Designing a nanobody against a HEPN domain-containing protein

The surface this nanobody covers is built largely from helices, with a few strand and loop residues at its edges. It mixes nonpolar side chains with charged ones and exposed backbone groups. The target is a HEPN domain-containing protein, possibly a single domain of it. Every structure here is a model, and every gain, loss or lack of change is a computational estimate rather than a measurement.

Target sequence: MKGEAIASLVKTGELRLKQLDKERVKSAIAFAETNARVAKTFPLNEESATIIFSAVYESVRQLGMAKWWLLGYDPSNHGITLDLLKEMDIKDKVKLNYLDRFKSIRHDAHYRVVMASLSQAKEIIDFWETSGKQILEILKLAVK

Starting nanobody: EVQLVESGGGLVQAGGSLRLSCVASGIDFDYAAMAWYRQPPGNERDWVATINVTGTNYADSVKGRFTVSRDNAKNTLYLQMNSLEPEDTATYYCWDLMKFIWGQGTLVTVSS

A model of the two together, with the target as the first chain:
């Protein structure tokens, strides 16, 4: 995301300035790690897929929020929360292209009461185990 | 393509001062968040200071001695280090927090 796009989001009120609170960022990162770990302890099947998808998605969302807070911003809407994760220079960064897909799945589950499939839950778990853990470790270092 | 180049390291006596520079390219410096980290010999990288759009933050070990600043016209991040101690001996890195790109580092050695 370019600085001109950030400036526009601030002008429209979609981003607000937020003084960095490293302890709050550390708490969000710890929550993201714990929540994803706990979600993976449940048996994954068609019945549990939506709850597991939603929990792992929330972990990813917390990492996105943590990155915005680190930069000194607070998103006022959920549409841009994950946007800063898309540009990270991690191994297999092509998987970051799935973030918009996960956002749409979570939106449908919440607002249209459409259950996530077993395949969709497996996809976000795989994302967490590969890209998500790299993001987690980078953000841990950024607030250390 | 983001590139960060640190400079200004060297050998200095305890109690002395140094100013480190990090020249950035490929970054929109007006909206960037940047940090200084240091890696003491044989140790992990430790946070030193962060500057973002809202201000600056410092590790407790350097508060009052180190000042981070930036010159957006020159795309340069600075670390002013005063009252240096032997424990400040490390390779100092700048880090772009938008893309998480590191510089190559500059060595600071503080002698007794």
């Amino acid at each position: 995301m370019k600085g001109e796009a950030i400036a526009s989001l601030v002008k429209t009120g979609e981003l607000r300035l937020k003084q960095l609170d490293k302890e709050r960022v550390k708490s969000a990162i710890a929550f993201a790690e714990t929540n994803a770990r706990v979600a993976k302890t449940f048996p994954l099947n068609e019945e549990s897929a939506t709850i597991i998808f939603s929990a792992v998605y929330e972990s990813v969302r917390q990492l996105g929020m943590a990155k915005w807070w680190l930069l000194g911003y607070d998103p006022s809407n959920h549409g841009i929360t994950l946007d800063l994760l898309k540009e990270m220079d991690i191994k297999d960064k092509v998987k970051l292209n799935y973030l918009d897909r996960f956002k749409s799945i979570r939106h449908d589950a919440h607002y249209r009461v459409v259950m996530a499939s077993l395949s969709q839950a497996k996809e976000i778990i795989d994302f967490w185990e590969t890209s998500g853990k790299q993001i987690l470790e980078i953000l841990k270092l950024a607030v250390k | 393509e983001v590139q960060l180049v640190e400079s200004g390291g060297g050998l200095v006596q305890a109690g002395g001062s140094l100013r480190l520079s990090c020249v950035a390219s490929g970054i929109d410096f007006d909206y960037a968040a940047m940090a200084w980290y240091r890696q003491p010999p044989g140790n992990e990288r430790d946070w030193v200071a962060t500057i973002n759009v809202t201000g600056t933050n410092y590790a407790d070990s350097v508060k009052g001695r180190f000042t981070v600043s930036r010159d957006n016209a020159k795309n340069t991040l600075y670390l002013q280090m005063n009252s240096l101690e032997p424990e400040d001996t490390a390779t100092y890195y700048c880090w772009d927090l938008m893309k998480f790109i590191w510089g190559q580092g500059t060595l600071v050695t503080v002698s007794s």

Residues are numbered sequentially along each chain, without an antibody numbering scheme. At the start, the binder's CDR1 meets the target helix carrying G3 and A7, and CDR2 lies against target L17 to L20 and L70 to Y73. CDR3 reaches target K67, the stretch from L84 to D89, and the helix carrying I138 to A142. Framework residues also touch the target, notably near its end at K144. All mutations are in the binder, and each variant is built on and compared with the best design so far.

The first variant combines N52S, V53M and F100Y. Binder N52 hydrogen-bonds to the backbone of target L70 and rests on L71, V53 touches target L17, G72 and Y73, and F100 sits among target K67, L70, M88, I138 and L139. Is binding enhanced by this variant?

Prediction: No, it is greatly diminished. The model finds no reliable placement for the binder, and the loss cannot be assigned to any one mutation.

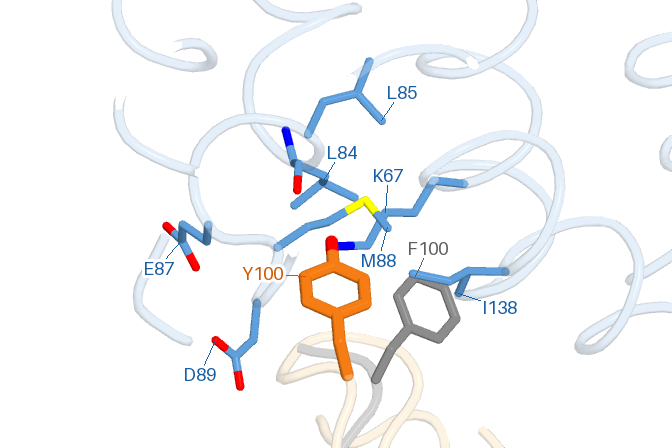
F100Y laid onto the earlier design's pose near target K67, M88 and I138, with the old side chain gray, the new one orange and target residues blue. Dashes in these pictures mark polar contacts in a single prediction; the description keeps to bonds found in a majority of the models.

Y31D replaces a CDR1 ring that lies against target G3 and A7. Is there any binding penalty from Y31D?

Prediction: Yes, a large one, and the binder's position becomes uncertain. Glycine and alanine leave a flat patch on a helix that a ring can cover, and a short, charged aspartate is probably a poor substitute.

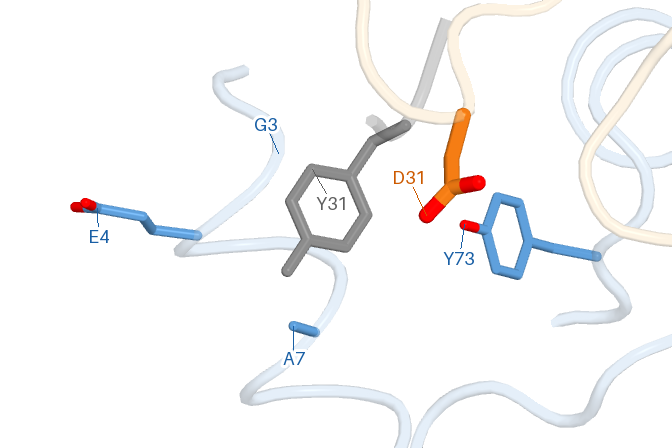
Y31D beside target G3, E4, A7 and Y73.

T50F, N52S and N57W all alter CDR2. Binder T50 rests on target L20, N57 only grazes it, and N52 contacts target L70 and L71. Does this variant outperform the best design so far at binding?

Prediction: No, it underperforms badly, with no dependable binding geometry. The large rings may crowd the loop, or serine may be too short to keep the hydrogen bond, but these effects cannot be separated.

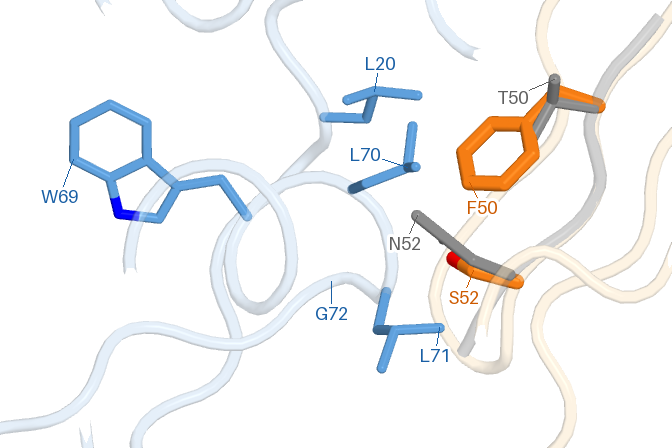
N52S and T50F laid onto the earlier design's pose near target L20, L70 and L71.

M34F changes a CDR1 residue that makes no consistent contact with the target. Is binding enhanced by the M34F variant?

Prediction: Yes, greatly enhanced. Binder F34 also stays off the target, and binder M98 loses its contact with target L84, so the contacts do not explain the gain. This position usually points into a nanobody's core, where phenylalanine might steady the loops. M34F is carried forward.

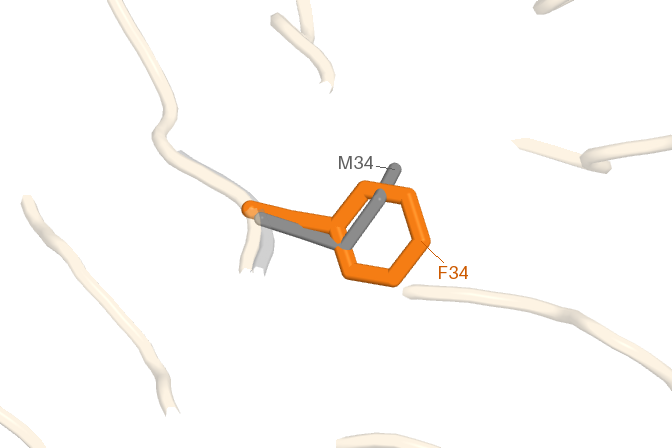
M34F, with no target residue close enough to be drawn.

V53F enlarges a CDR2 side chain that now rests on target G72 and Y73. Does V53F bring any binding penalty?

Prediction: Yes, a severe one, with no trustworthy model of the complex. The loop may lie too close to the target to admit a ring, which fits the poor result of the variant containing V53M.

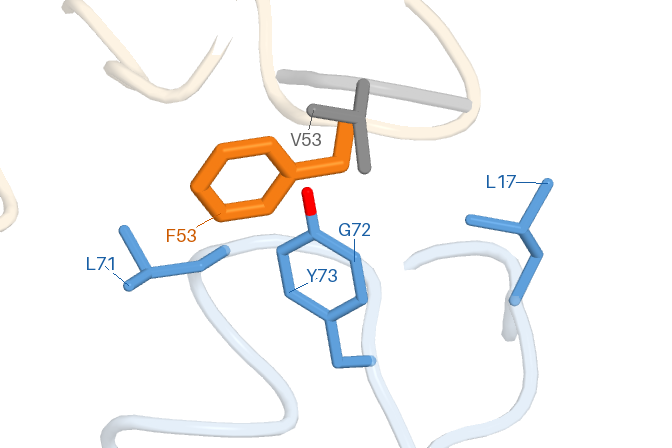
V53F laid onto the earlier design's pose near target L17, G72 and Y73.

L97N puts an amide in place of a CDR3 leucine that touches target L70. Does the L97N variant outperform the best design so far?

Prediction: No, it falls far short, and the binder has no well-defined position. Leucine's shape and nonpolar surface may matter for meeting the target, for supporting CDR3, or for both.

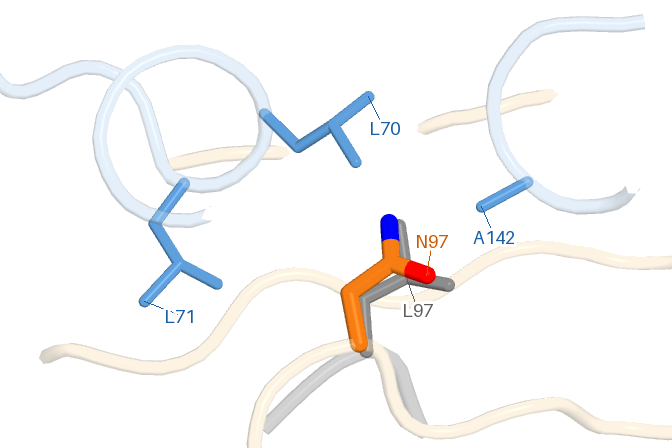
L97N near target L70, L71 and A142.

D28N, V53D and F100V change one residue in each CDR. Binder D28 touches target G3 and hydrogen-bonds to its backbone, V53 lies on target G72 and Y73, and F100 occupies the pocket around target M88 and I138. Is binding enhanced by this combination?

Prediction: No, it is sharply diminished, and no credible arrangement emerges. A charge at 53 and a smaller side chain at 100 are both plausible causes, though neither is isolated here.

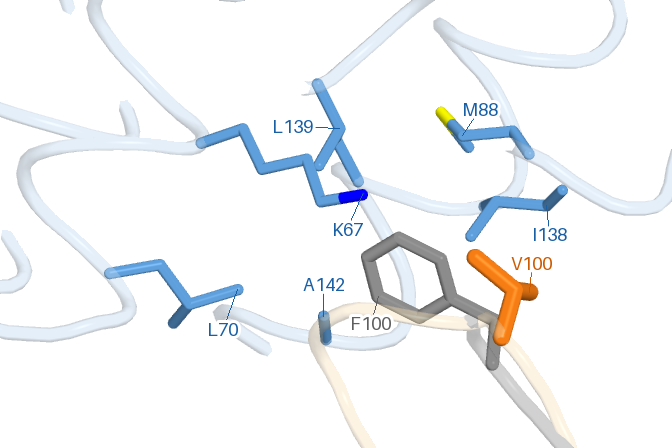
F100V laid onto the earlier design's pose among target K67, L70, M88 and I138.

F100H puts a smaller, polar ring where phenylalanine touches target K67, L70, M88, I138 and L139. Is there any binding penalty from F100H?

Prediction: None, and no bonus either. Binder H100 keeps the packing on target M88 and I138 and hydrogen-bonds to K67, but leaves L70 and L139. The backbones of binder L97 and K99 gain hydrogen bonds to target K67 and the D89 backbone, respectively. Polar gains may offset the lost packing, and F100 stays.

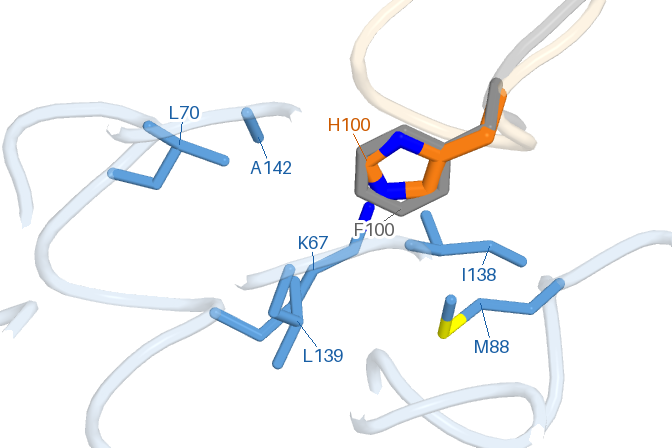
F100H among target K67, L70, M88, I138 and L139.

T50I removes the hydroxyl from a CDR2 residue that now only brushes target L20. Does the T50I variant bind better than the best design so far?

Prediction: No, it underperforms. Binder I50 does pack against target L20, so the contacts do not account for the loss. Perhaps this spot prefers a side chain with a polar group.

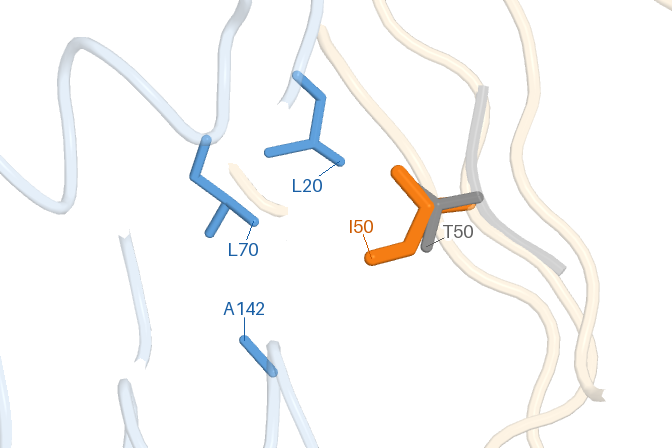
T50I near target L20, L70 and A142.

L97I swaps the leucine touching target L70 for its isomer. Is binding enhanced by the L97I variant?

Prediction: No, it is greatly diminished, and the model cannot place the binder with confidence. Isoleucine is just as nonpolar but branches next to the backbone. Together with L97N, this suggests that nonpolar character alone is not enough and leucine's shape matters.

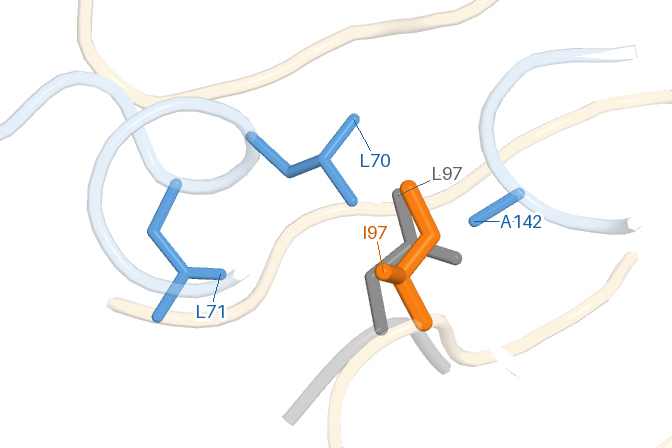
L97I near target L70, L71 and A142.

V53L, K99R and F100M each keep the broad chemical character of the residue they replace. Binder V53 touches target G72 and Y73, K99 lightly meets target E87 and D89, and F100 sits in the pocket around target M88 and I138. Is there any binding penalty from these mutations?

Prediction: Yes, a heavy one, with no reliable structure for the complex. Extra bulk at 53 or the missing ring at 100 could be responsible, but the variant cannot say which, or what K99R contributes.

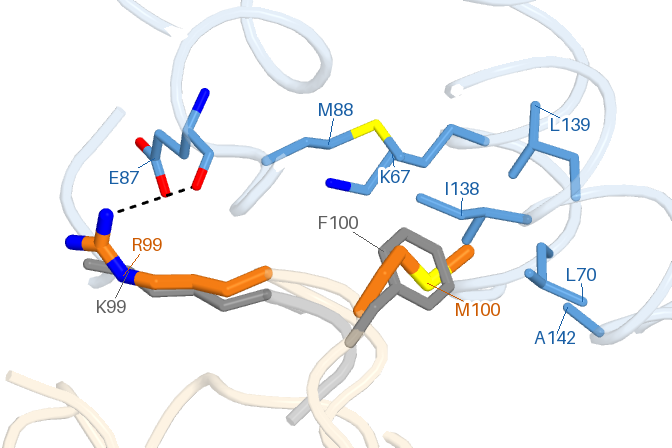
F100M and K99R near target K67, E87, M88 and I138.

M98D changes a CDR3 residue whose side chain lies on target L71 and whose backbone hydrogen-bonds to target K67. Does the M98D variant outperform the best design so far?

Prediction: No, it underperforms. Binder D98 keeps the backbone bond and adds a salt bridge to target K67, but no longer covers L71, and binder F100 comes off target L70. The ion pair apparently does not repay the lost packing.

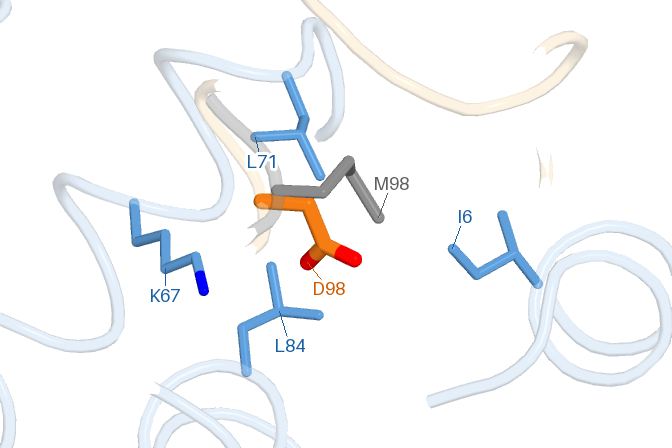
M98D near target I6, K67, L71 and L84.

D28E lengthens the acidic side chain that touches target G3 and hydrogen-bonds to its backbone. Is binding enhanced by the D28E variant?

Prediction: No, it is essentially unaltered. Binder E28 keeps the hydrogen bond while losing the packing. Either carboxylate can probably accept a bond from the backbone exposed at the start of this helix. D28 stays.

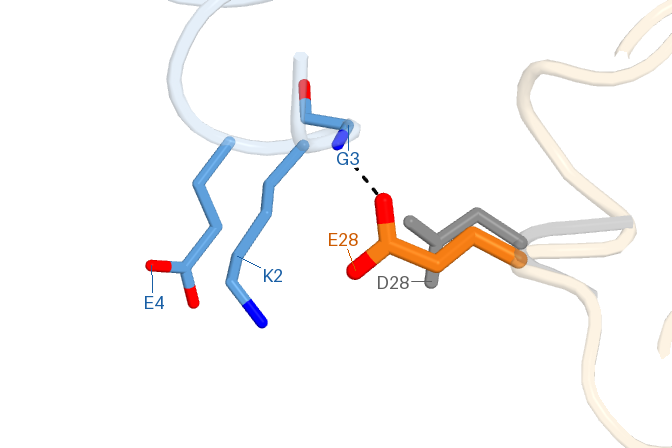
D28E beside target K2, G3 and E4.

F100A removes the ring that sits among target K67, L70, M88, I138 and L139. Does F100A carry any binding penalty?

Prediction: Yes, a large one. Binder A100 reaches only target I138, and binder W95 loses contact with target L141. The backbone bonds from binder L97 and K99 seen with F100H appear again, so they evidently cannot make up for an emptied pocket. Histidine probably fared better because it still fills part of that space and bonds to target K67.

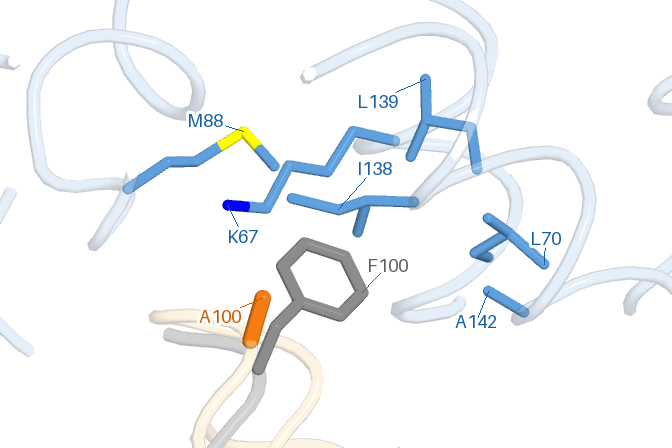
F100A among target K67, L70, M88, I138 and L139.

M98R puts a long, basic side chain where methionine covers target L71 and bonds through its backbone to target K67. Does the M98R variant outperform the best design so far?

Prediction: Yes, it outperforms. Binder R98 keeps both contacts and adds a salt bridge to target E87 and a hydrogen bond to the backbone of target M1. Binder D28 loses its packing on target G3, as do binder L97 and F100 on target L70. Unlike aspartate, arginine has a long stem that can cover L71 while its tip reaches polar partners, which likely explains the gain. M98R is carried forward.

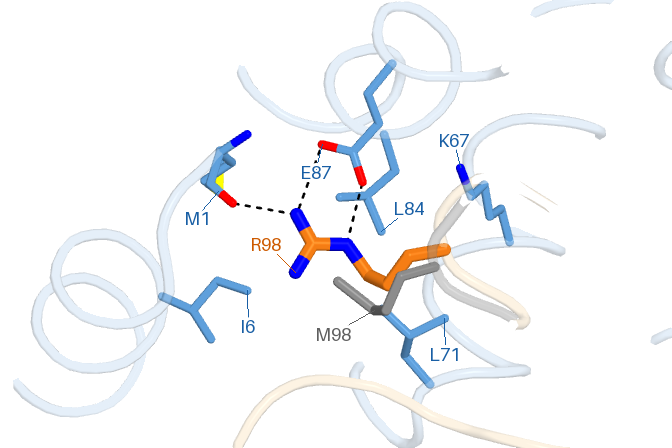
M98R near target M1, K67, L71 and E87.

W95I shrinks the CDR3 tryptophan lying across target I138, L141 and A142. Is binding enhanced by the W95I variant?

Prediction: No, it is strongly diminished. Binder I95 makes no lasting contact with the target, although binder F100 now touches target A142. This helix face seems to need the breadth and reach of a large ring.

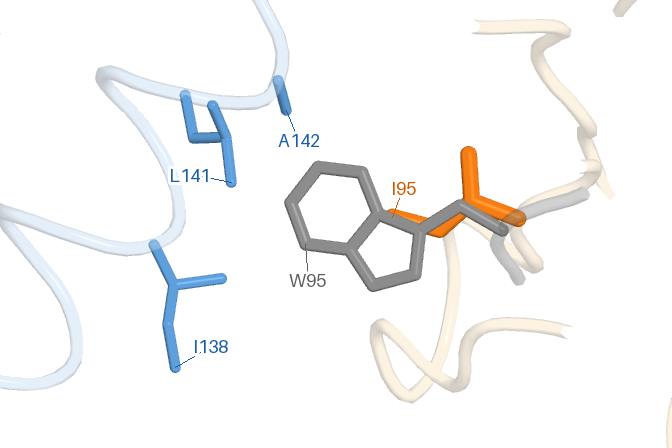
W95I beside target I138, L141 and A142.

Y31F, T50R and N57H come together. Binder Y31 now covers target G3, I6 and A7, while binder T50 and N57 only graze target L20. Is there any binding penalty from this combination?

Prediction: None; it's a bonus. Binder F31 keeps the tyrosine's contacts, and both R50 and H57 pack on target L20. R50 also hydrogen-bonds to the backbone of target A142 and K144, despite lying near the like charge of target K22. Binder L97 and F100 regain target L70, and binder W47 packs on target K144. In exchange, binder Y37 loses its bond to target A142, and binder R45 and D46 lose their polar links to target K144. Arginine may offer polar contacts that isoleucine could not, but no single mutation can be credited. All three are carried forward.

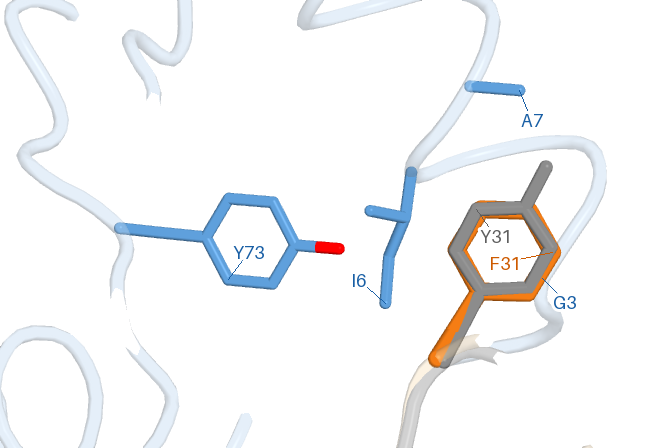
Y31F beside target G3, I6, A7 and Y73.

H57L replaces the histidine resting on target L20 with a purely nonpolar side chain. Does the H57L variant outperform the best design so far?

Prediction: No, it underperforms. Binder L57 still touches target L20, and binder R50 and V53 gain contacts with target V143 and L17, respectively. However, V53 loses a backbone hydrogen bond to target L71, and binder T54 comes off target L17 and K18. Leucine may shift CDR2 into a poorer fit, and H57 stays.

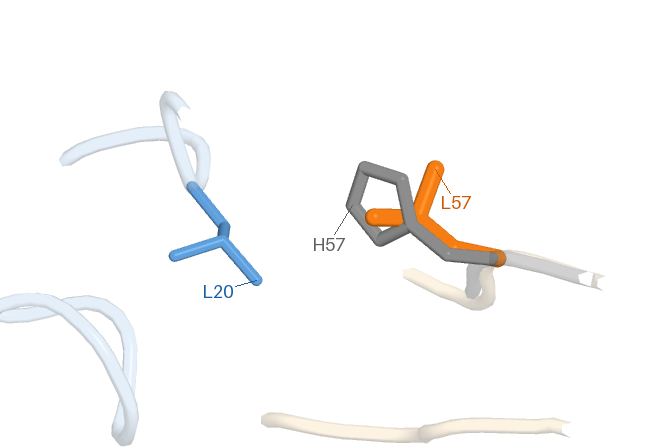
H57L beside target L20.

The best design overall carries Y31F, M34F, T50R, N57H and M98R. It is predicted to bind far better than the starting nanobody, with a confidently modelled interface.

Final nanobody: EVQLVESGGGLVQAGGSLRLSCVASGIDFDFAAFAWYRQPPGNERDWVARINVTGTHYADSVKGRFTVSRDNAKNTLYLQMNSLEPEDTATYYCWDLRKFIWGQGTLVTVSS

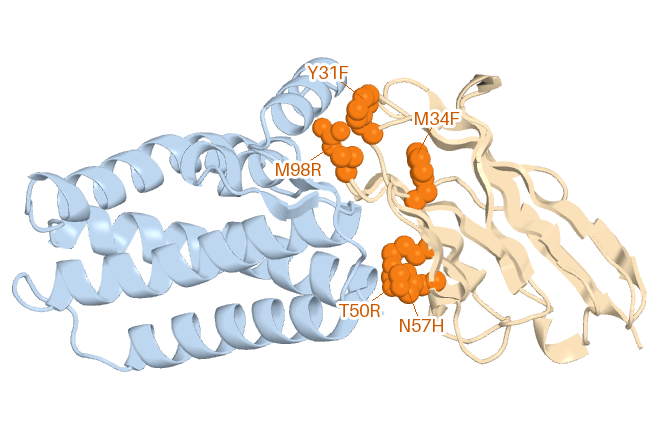
The whole final complex, with the target pale blue, the binder pale orange and the side chains that differ from the start as orange spheres.

Against this target, the predictions favor a closely fitted nonpolar center with polar contacts around it. In CDR3, they favor tryptophan at 95 across target I138, L141 and A142, and leucine at 97 beside target L70. Binder position 100 suits phenylalanine or histidine against target M88 and I138, and 98 suits an arginine that covers target L71 while reaching E87. In CDR1, they favor an aromatic ring at 31 over target G3 and A7, either acidic residue at 28, and phenylalanine at 34, away from the interface. In CDR2, they favor compact valine at 53 and, as part of a combination, arginine at 50 and histidine at 57 around target L20. Binder N52 bonds to the target L70 backbone, though it is never tested alone.

The predictions argue against aspartate at binder positions 31 and 98, a bulky ring at 53, stripping the ring from 95 or 100, and replacing L97 even with its isomer. They also disfavor the purely aliphatic side chains tried at 50 and 57. An added salt bridge or nonpolar contact is not enough to improve predicted binding, so each is best judged by what happens to the rest of the interface.